# Nanobody edits against a bacterial DUF1330 domain-containing protein

The nanobody covers a surface of this bacterial DUF1330 domain-containing protein built from two helices, nearby loops and parts of two strands. Acidic side chains are plentiful there, interspersed with prolines and a phenylalanine. Every structure and binding outcome described here is computed, and nothing has been measured.

Target sequence: MPAYIVASGRIDDQDRFNVYMKGVADTMEPFGGKPLAVEDSAEVLEGHPPYPRVVVVEFPTMDDAKNWYHSNDYQAVLGHRLASSEHVLYVMNGFGPSE

Starting nanobody: QVQLQESGGGLVQAGGSLRLSCAASGSLFSNYRGGWYRQAPGKQRELVAVIGKKGAAYADSVKGRFTISRDNAKNTVYLQMDSLRPEDTAVYYCNAVDLSGRYRDYWGQGTQVTVSS

Here is the predicted structure of the unmutated complex.
């Protein structure tokens, strides 16, 4: 069953956030993580979301998503994101593949 | 159907080494994530290592001592376990996930590793 990391945030220091972005993809790859969408300023269709950036990442399983988040390699780049931005992150189950 | 079979487990003294192998009886696609989990008696199953097409990641407890690798020509994933400790004693399970859009995952039956002090 796939799982999704959904994040929303605001970038306060673009240069330092870029350091995070350079490192994050390699941390996902061993776990099968696949960025599906990254939008720094998502178009708002309704309401007043608190943050403009929206990210969706797909993982093959919930364990893969959680093991990635807690992995040493991800945690080693996480400090750059925490110091350069404000984000909220969710992990959620996706629907299973149709057959 | 794909089946995964672990081998290479056994009894070893602390400080020793073992190499686990996980072979597919069917054809795994070249686009898969390989992995090893372990479960000690009375404990939850835990991640040991995962390997994608380009890189690998390890649990803290094994980093620097274990190495995961893959041989795509043989559809086989390996776990080289060095500097073994009694706390590494567990049943080791091979796991693979097909990344080609269905994310079907496969598990082996497990192989016992016992590390004596």
């Amino acid at each position: 069953m796939p799982a999704y990391i959904v994040a929303s945030g605001r970038i306060d220091d673009q240069d330092r956030f870029n350091v995070y972005m350079k490192g994050v993809a390699d941390t996902m790859e061993p776990f099968g993580g696949k960025p599906l969408a990254v939008e720094d300023s998502a178009e708002v269709l309704e309401g007043h979301p608190p943050y403009p950036r929206v990210v969706v990442v797909e993982f093959p399983t919930m364990d893969d998503a959680k093991n990635w988040y807690h992995s040493n390699d991800y945690q080693a780049v996480l400090g750059h994101r925490l110091a350069s931005s404000e984000h909220v992150l969710y992990v959620m189950n996706g629907f299973g593949p149709s057959e | 159907q794909v089946q995964l079979q672990e081998s290479g487990g056994g009894l070893v003294q602390a400080g020793g080494s073992l190499r686990l192998s996980c072979a597919a009886s069917g054809s795994l696609f070249s686009n898969y994530r390989g992995g090893w989990y372990r479960q000690a008696p009375g404990k939850q199953r835990e991640l040991v290592a995962v390997i994608g097409k380009k890189g690998a990641a390890y649990a803290d407890s094994v980093k620097g001592r274990f190495t995961i690798s893959r041989d795509n020509a043989k559809n086989t994933v390996y776990l080289q376990m060095d500097s073994l400790r009694p706390e590494d004693t567990a049943v080791y399970y091979c796991n693979a996930v097909d990344l080609s859009g269905r994310y079907r995952d496969y598990w082996g039956q497990g192989t016992q590793v016992t590390v004596s002090s």

Residues are numbered sequentially along each chain, without an antibody numbering scheme. Each trial edits the running best, initially the starting nanobody, and is compared with it.

## Trial 1: Y103F

The binder's Y103, in CDR3, lies against target P2, E58 and P60 and hydrogen-bonds to E58. Y103F is predicted to bind far more weakly and is dropped. No reliable pose emerges. A hydrophobic group left beside a carboxylate, with no hydroxyl to offer it, may be poorly accommodated.

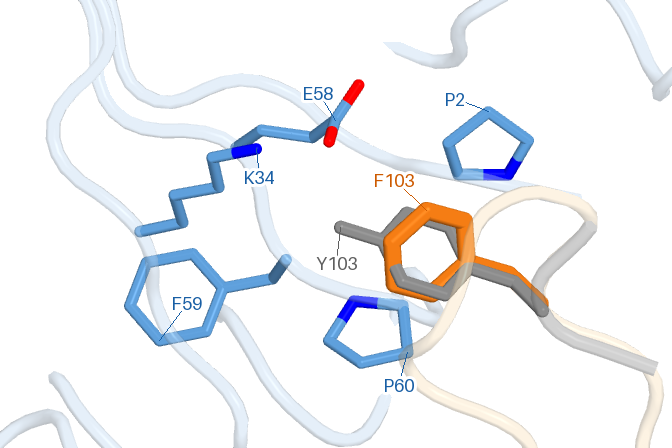
Y103F overlaid on the earlier pose near target P2, E58 and P60, with the old side chain gray, the new one orange and target residues blue. Here and below, any dashes link polar atoms that lie close in one sampled model; some don't hold up in repeat predictions, and the text doesn't count them.

## Trial 2: V50N

In CDR2, binder V50 rests on target P30 and F31. The predicted effect of V50N is strongly negative, so valine stays. The variant cannot be placed with confidence, probably because a polar amide suits these nonpolar rings poorly.

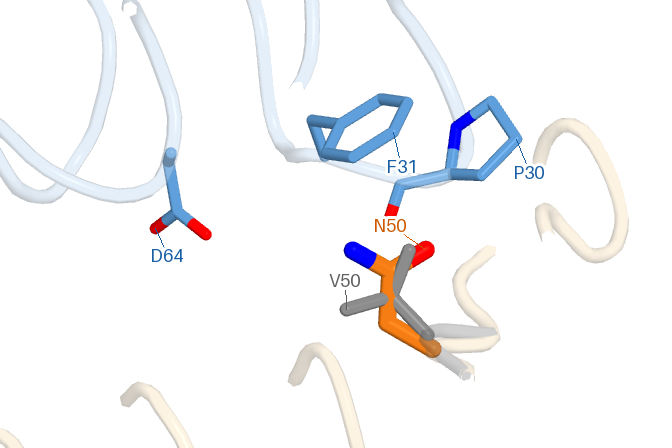
V50N overlaid on the earlier pose near target P30, F31 and D64.

## Trial 3: G55E

The binder's G55, also in CDR2, makes a backbone hydrogen bond to target E29. With G55E, predicted binding is much weaker, and the edit is discarded. There is no dependable pose to inspect, but repulsion from target E29 and D26 is a plausible cause.

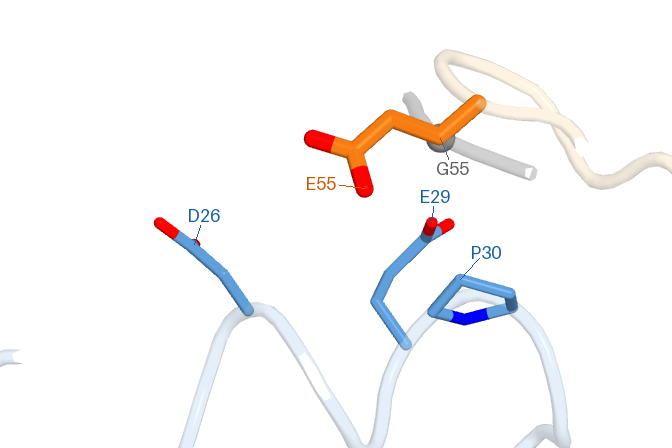
G55E with target D26, E29 and P30.

## Trial 4: G55S and Y103G

Two binder residues change together: G55, whose backbone bonds to target E29, and Y103, which contacts P2, E58 and P60. The pair is predicted to bind more tightly and becomes the running best.

S55 keeps the backbone bond and adds another hydrogen bond to E29, as suits a small, neutral donor. G103 has no persistent contact, and binder L99 loses its hold on target P60. The tyrosine is therefore dispensable in this combination, perhaps because glycine lets CDR3 settle differently. Neither edit is tested alone, so neither can take the credit.

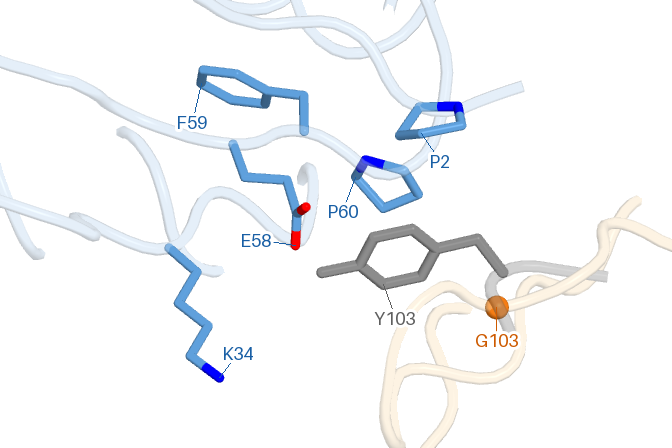
Y103G with target P2, E58 and P60.

## Trial 5: S100D

Binder S100, in CDR3, has no lasting contact with the target. S100D leaves predicted binding essentially unchanged and is not kept. The aspartate also makes no regular contact, and its charge is presumably too distant to matter.

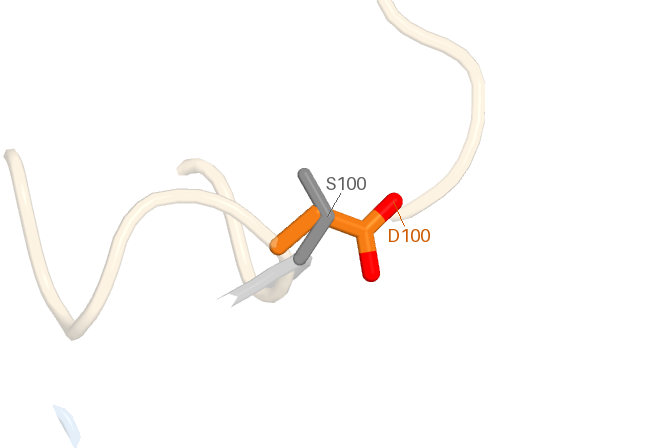
S100D, with no target residue close enough to draw.

## Trial 6: D98E

D98, another binder CDR3 residue, does not consistently touch the target. The predicted effect of D98E is neutral, and aspartate remains. Lengthening the side chain preserves its charge and finds no partner.

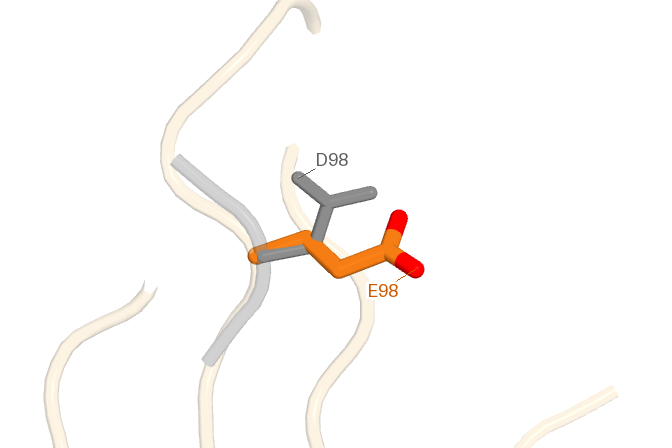
D98E, with no target residue close enough to draw.

## Trial 7: R33M and V50L

The binder's R33, in CDR1, lies against target P30, F31 and D64 and forms a salt bridge with D64, while V50 shares P30 and F31. The double edit is predicted to bind far more weakly and is set aside. It yields no trustworthy pose. Methionine cannot make the salt bridge and leucine may crowd the rings, so either edit, or both, could be responsible.

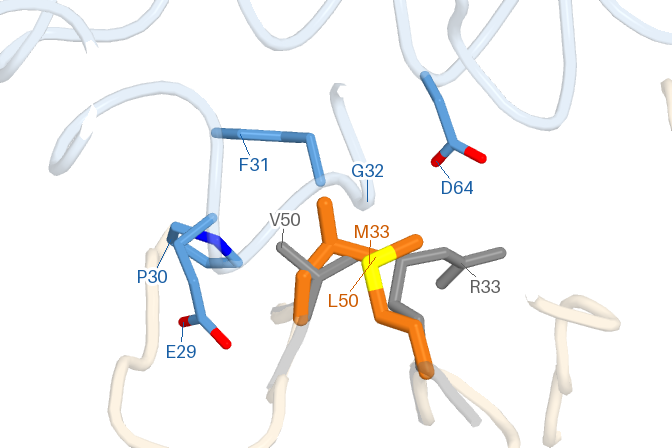
R33M and V50L overlaid on the earlier pose near target P30, F31 and D64.

## Trial 8: K54R

Binder K54, in CDR2, leans on target E29 and hydrogen-bonds to it through the backbone. K54R is predicted to bind about as tightly, so lysine is retained. Arginine preserves both contacts and adds a salt bridge with target D26. If that bridge is exposed, competition from water could explain why it brings no clear gain.

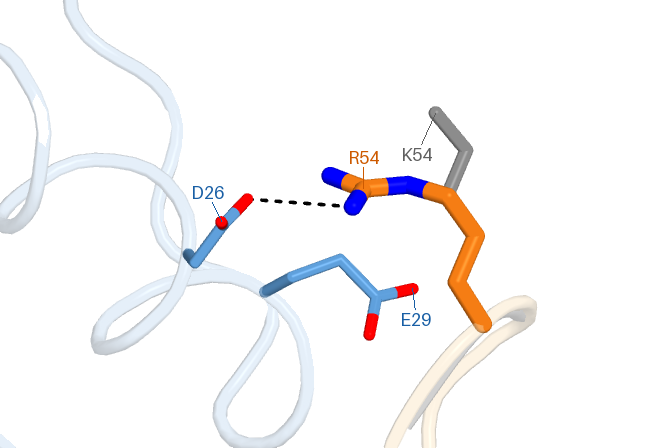
K54R with target D26 and E29.

## Trial 9: V97A

In CDR3, binder V97 sits against target P60. The predicted effect of V97A is positive, and the edit joins the running best. Alanine still touches P60, so the contacts do not explain the gain. The smaller side chain may simply fit a tight space more easily.

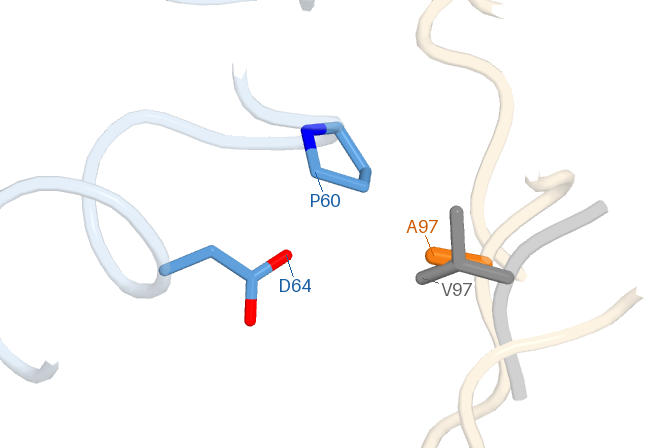
V97A with target P60 and D64.

## Trial 10: G101R

The binder's G101, in CDR3, only grazes target E58. G101R is predicted to bind more tightly and is carried forward.

R101 itself finds no stable partner. Instead, binder R102 now lies against target P2 and E58, while a salt bridge in the preceding design between binder framework R45 and target D63 disappears. The benefit may be indirect, through a reshaped loop or added positive charge near an acidic surface.

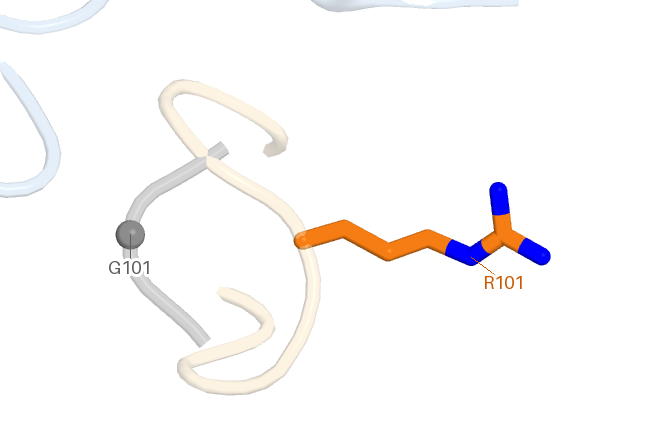
G101R, with the old binder overlaid on the new pose and no target residue close enough to draw.

## Trial 11: A57K

Binder A57, in CDR2, contacts target P30 and F31. Predicted binding falls sharply with A57K, and alanine stays. No convincing pose is found. A long, charged side chain probably fits this nonpolar spot badly, however acidic the wider surface is.

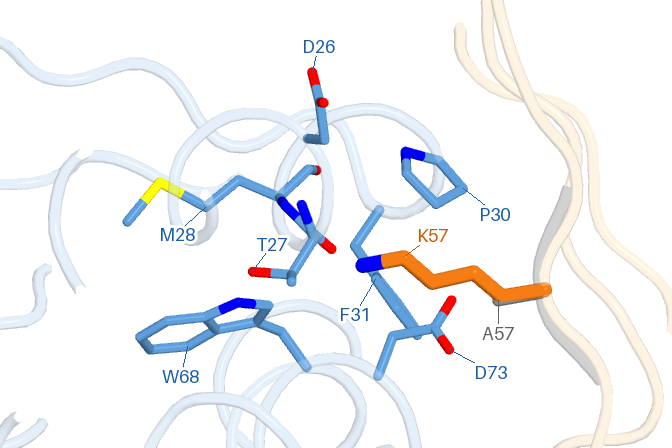
A57K overlaid on the earlier pose near target P30, F31, W68 and D73.

## Trial 12: G52D and G103L

The binder's G52, in CDR2, brushes target E29 and P30, and in the running best G103 makes a backbone-to-backbone hydrogen bond with target M1. Together, G52D and G103L have a strongly negative predicted effect, and both are dropped.

The binding pose becomes uncertain. Aspartate may crowd or repel E29, and leucine, like phenylalanine earlier, may put unsuitable hydrophobic bulk beside E58. This trial cannot separate the two.

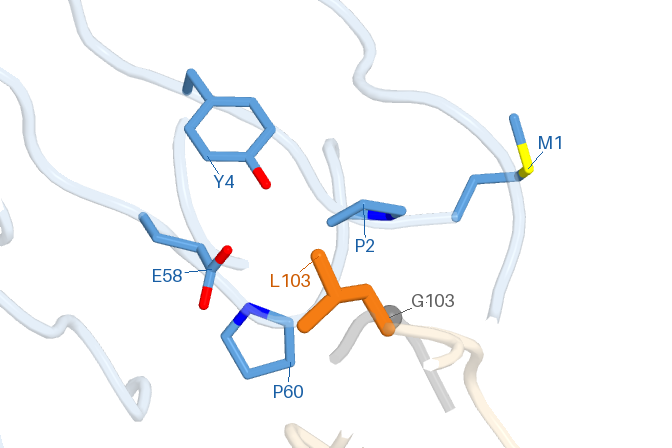
G103L overlaid on the earlier pose near target M1, P2 and E58.

## Trial 13: G52R

Binder G52, lightly touching target E29 and P30, is now edited alone. G52R is predicted to bind much more weakly, so glycine remains. Again there is no reliable pose. Since even a charge complementary to E29 fares badly, the position probably lacks room or needs glycine's backbone flexibility.

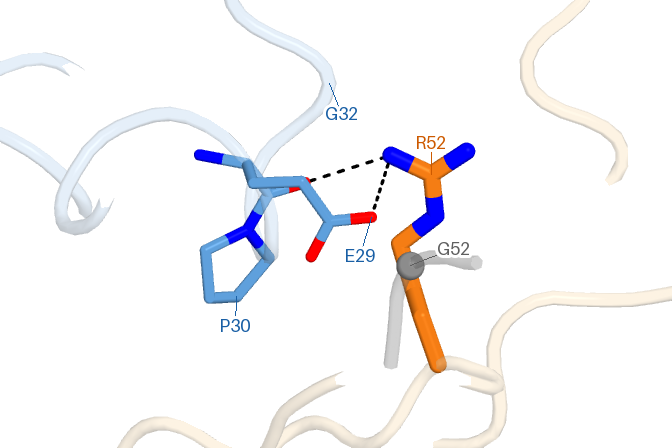
G52R with target E29, P30 and G32.

## Trial 14: S55N and A57M

Binder S55 makes two hydrogen bonds to target E29, and A57 rests on P30 and F31. With S55N and A57M, the nanobody is predicted to bind more weakly, and the running best stands.

N55 keeps both bonds and also touches P30. M57 retains P30 and F31 and reaches target S71 and D73, and the bridge from binder R45 to target D63 returns. These extra contacts do not explain the decline. The added bulk may strain CDR2, though neither edit can be singled out.

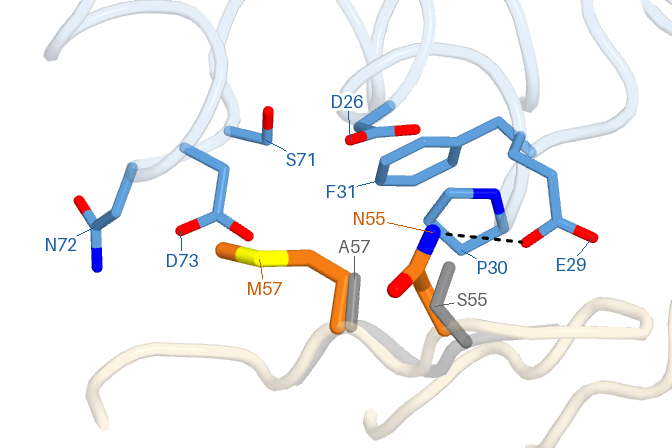
S55N and A57M with target E29, P30, F31, S71 and D73.

## Trial 15: S55D

The binder's S55, with its two bonds to target E29, is edited alone. The predicted effect of S55D is strongly negative, and serine is kept. The variant has no well-defined pose. As with glutamate here, the likely problem is a negative charge facing E29, and aspartate also gives up serine's hydrogen-bond donor.

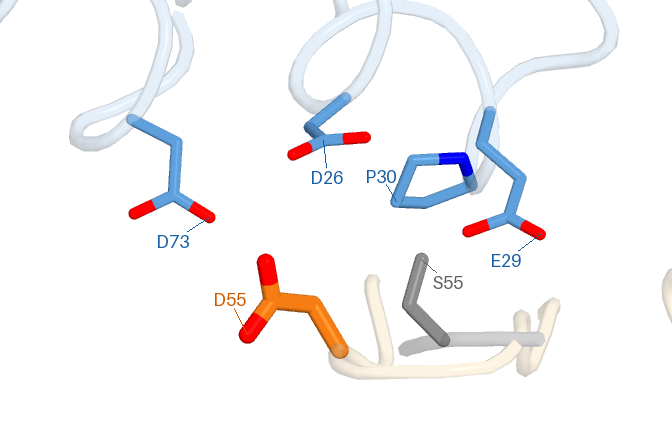
S55D with target D26, E29 and P30.

## Trial 16: A97L

Binder A97 lies against target P60. A97L is predicted to bind far more weakly and is not adopted. It gives no credible pose. Alanine is favored over both valine and leucine, which suggests that space here is limited.

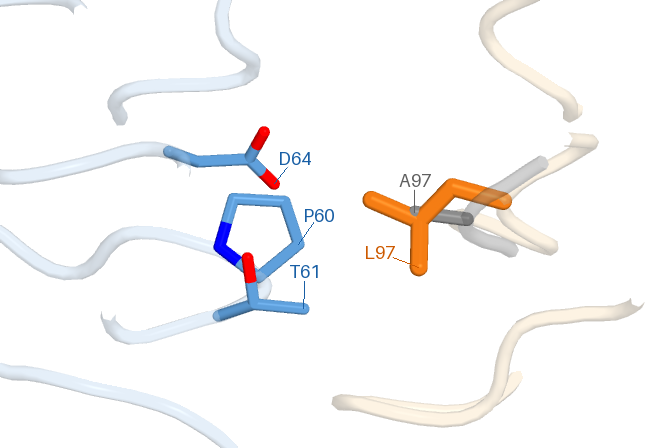
A97L with target P60, T61 and D64.

## The resulting design

The overall best is the design from trial 10, carrying G55S, V97A, G101R and Y103G. It is predicted to bind far more tightly than the starting nanobody, and its interface is modelled with confidence.

Final nanobody: QVQLQESGGGLVQAGGSLRLSCAASGSLFSNYRGGWYRQAPGKQRELVAVIGKKSAAYADSVKGRFTISRDNAKNTVYLQMDSLRPEDTAVYYCNAADLSRRGRDYWGQGTQVTVSS

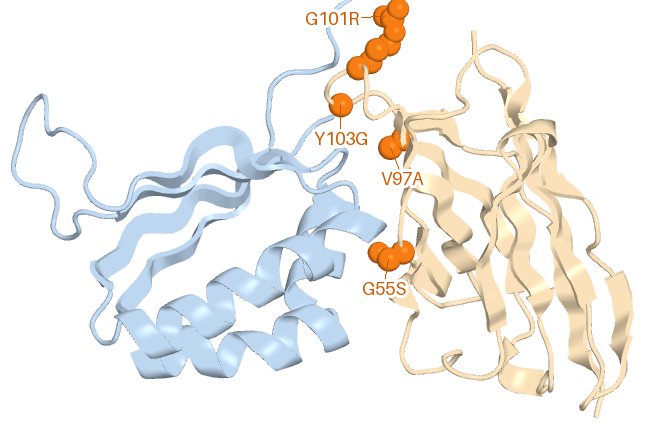
The final complex, with the target pale blue, the binder pale orange and side chains that differ from the start as orange spheres.

## What this target wants from a binder

The predictions favor compact, nonpolar cover for target P30 and F31, supplied by binder V50 and A57, alongside R33, which also pairs with target D64. Target E29 takes backbone hydrogen bonds from binder positions 53 to 55. Glycine is preferred at 52, a small neutral donor such as serine suits 55, and lysine or arginine serves at 54. In the framework, binder Y37 and L47 meet target N67 and D60 bonds to target N72, although these positions are untested.

In CDR3, the predictions favor alanine at 97 against target P60 and arginine at 101, apparently acting indirectly. In the final model, binder R102 covers target P2 and E58, G103 bonds to the M1 backbone, R104 touches P97 and D105 touches T61. Positions 98 and 100 tolerate the edits tried.

The features to avoid are an acid at binder position 55, a polar amide at 50, lysine at 57, bulk at 52 or 97, and probably a large, purely hydrophobic side chain at 103. On this surface, fit appears to matter more to predicted binding than added contacts do.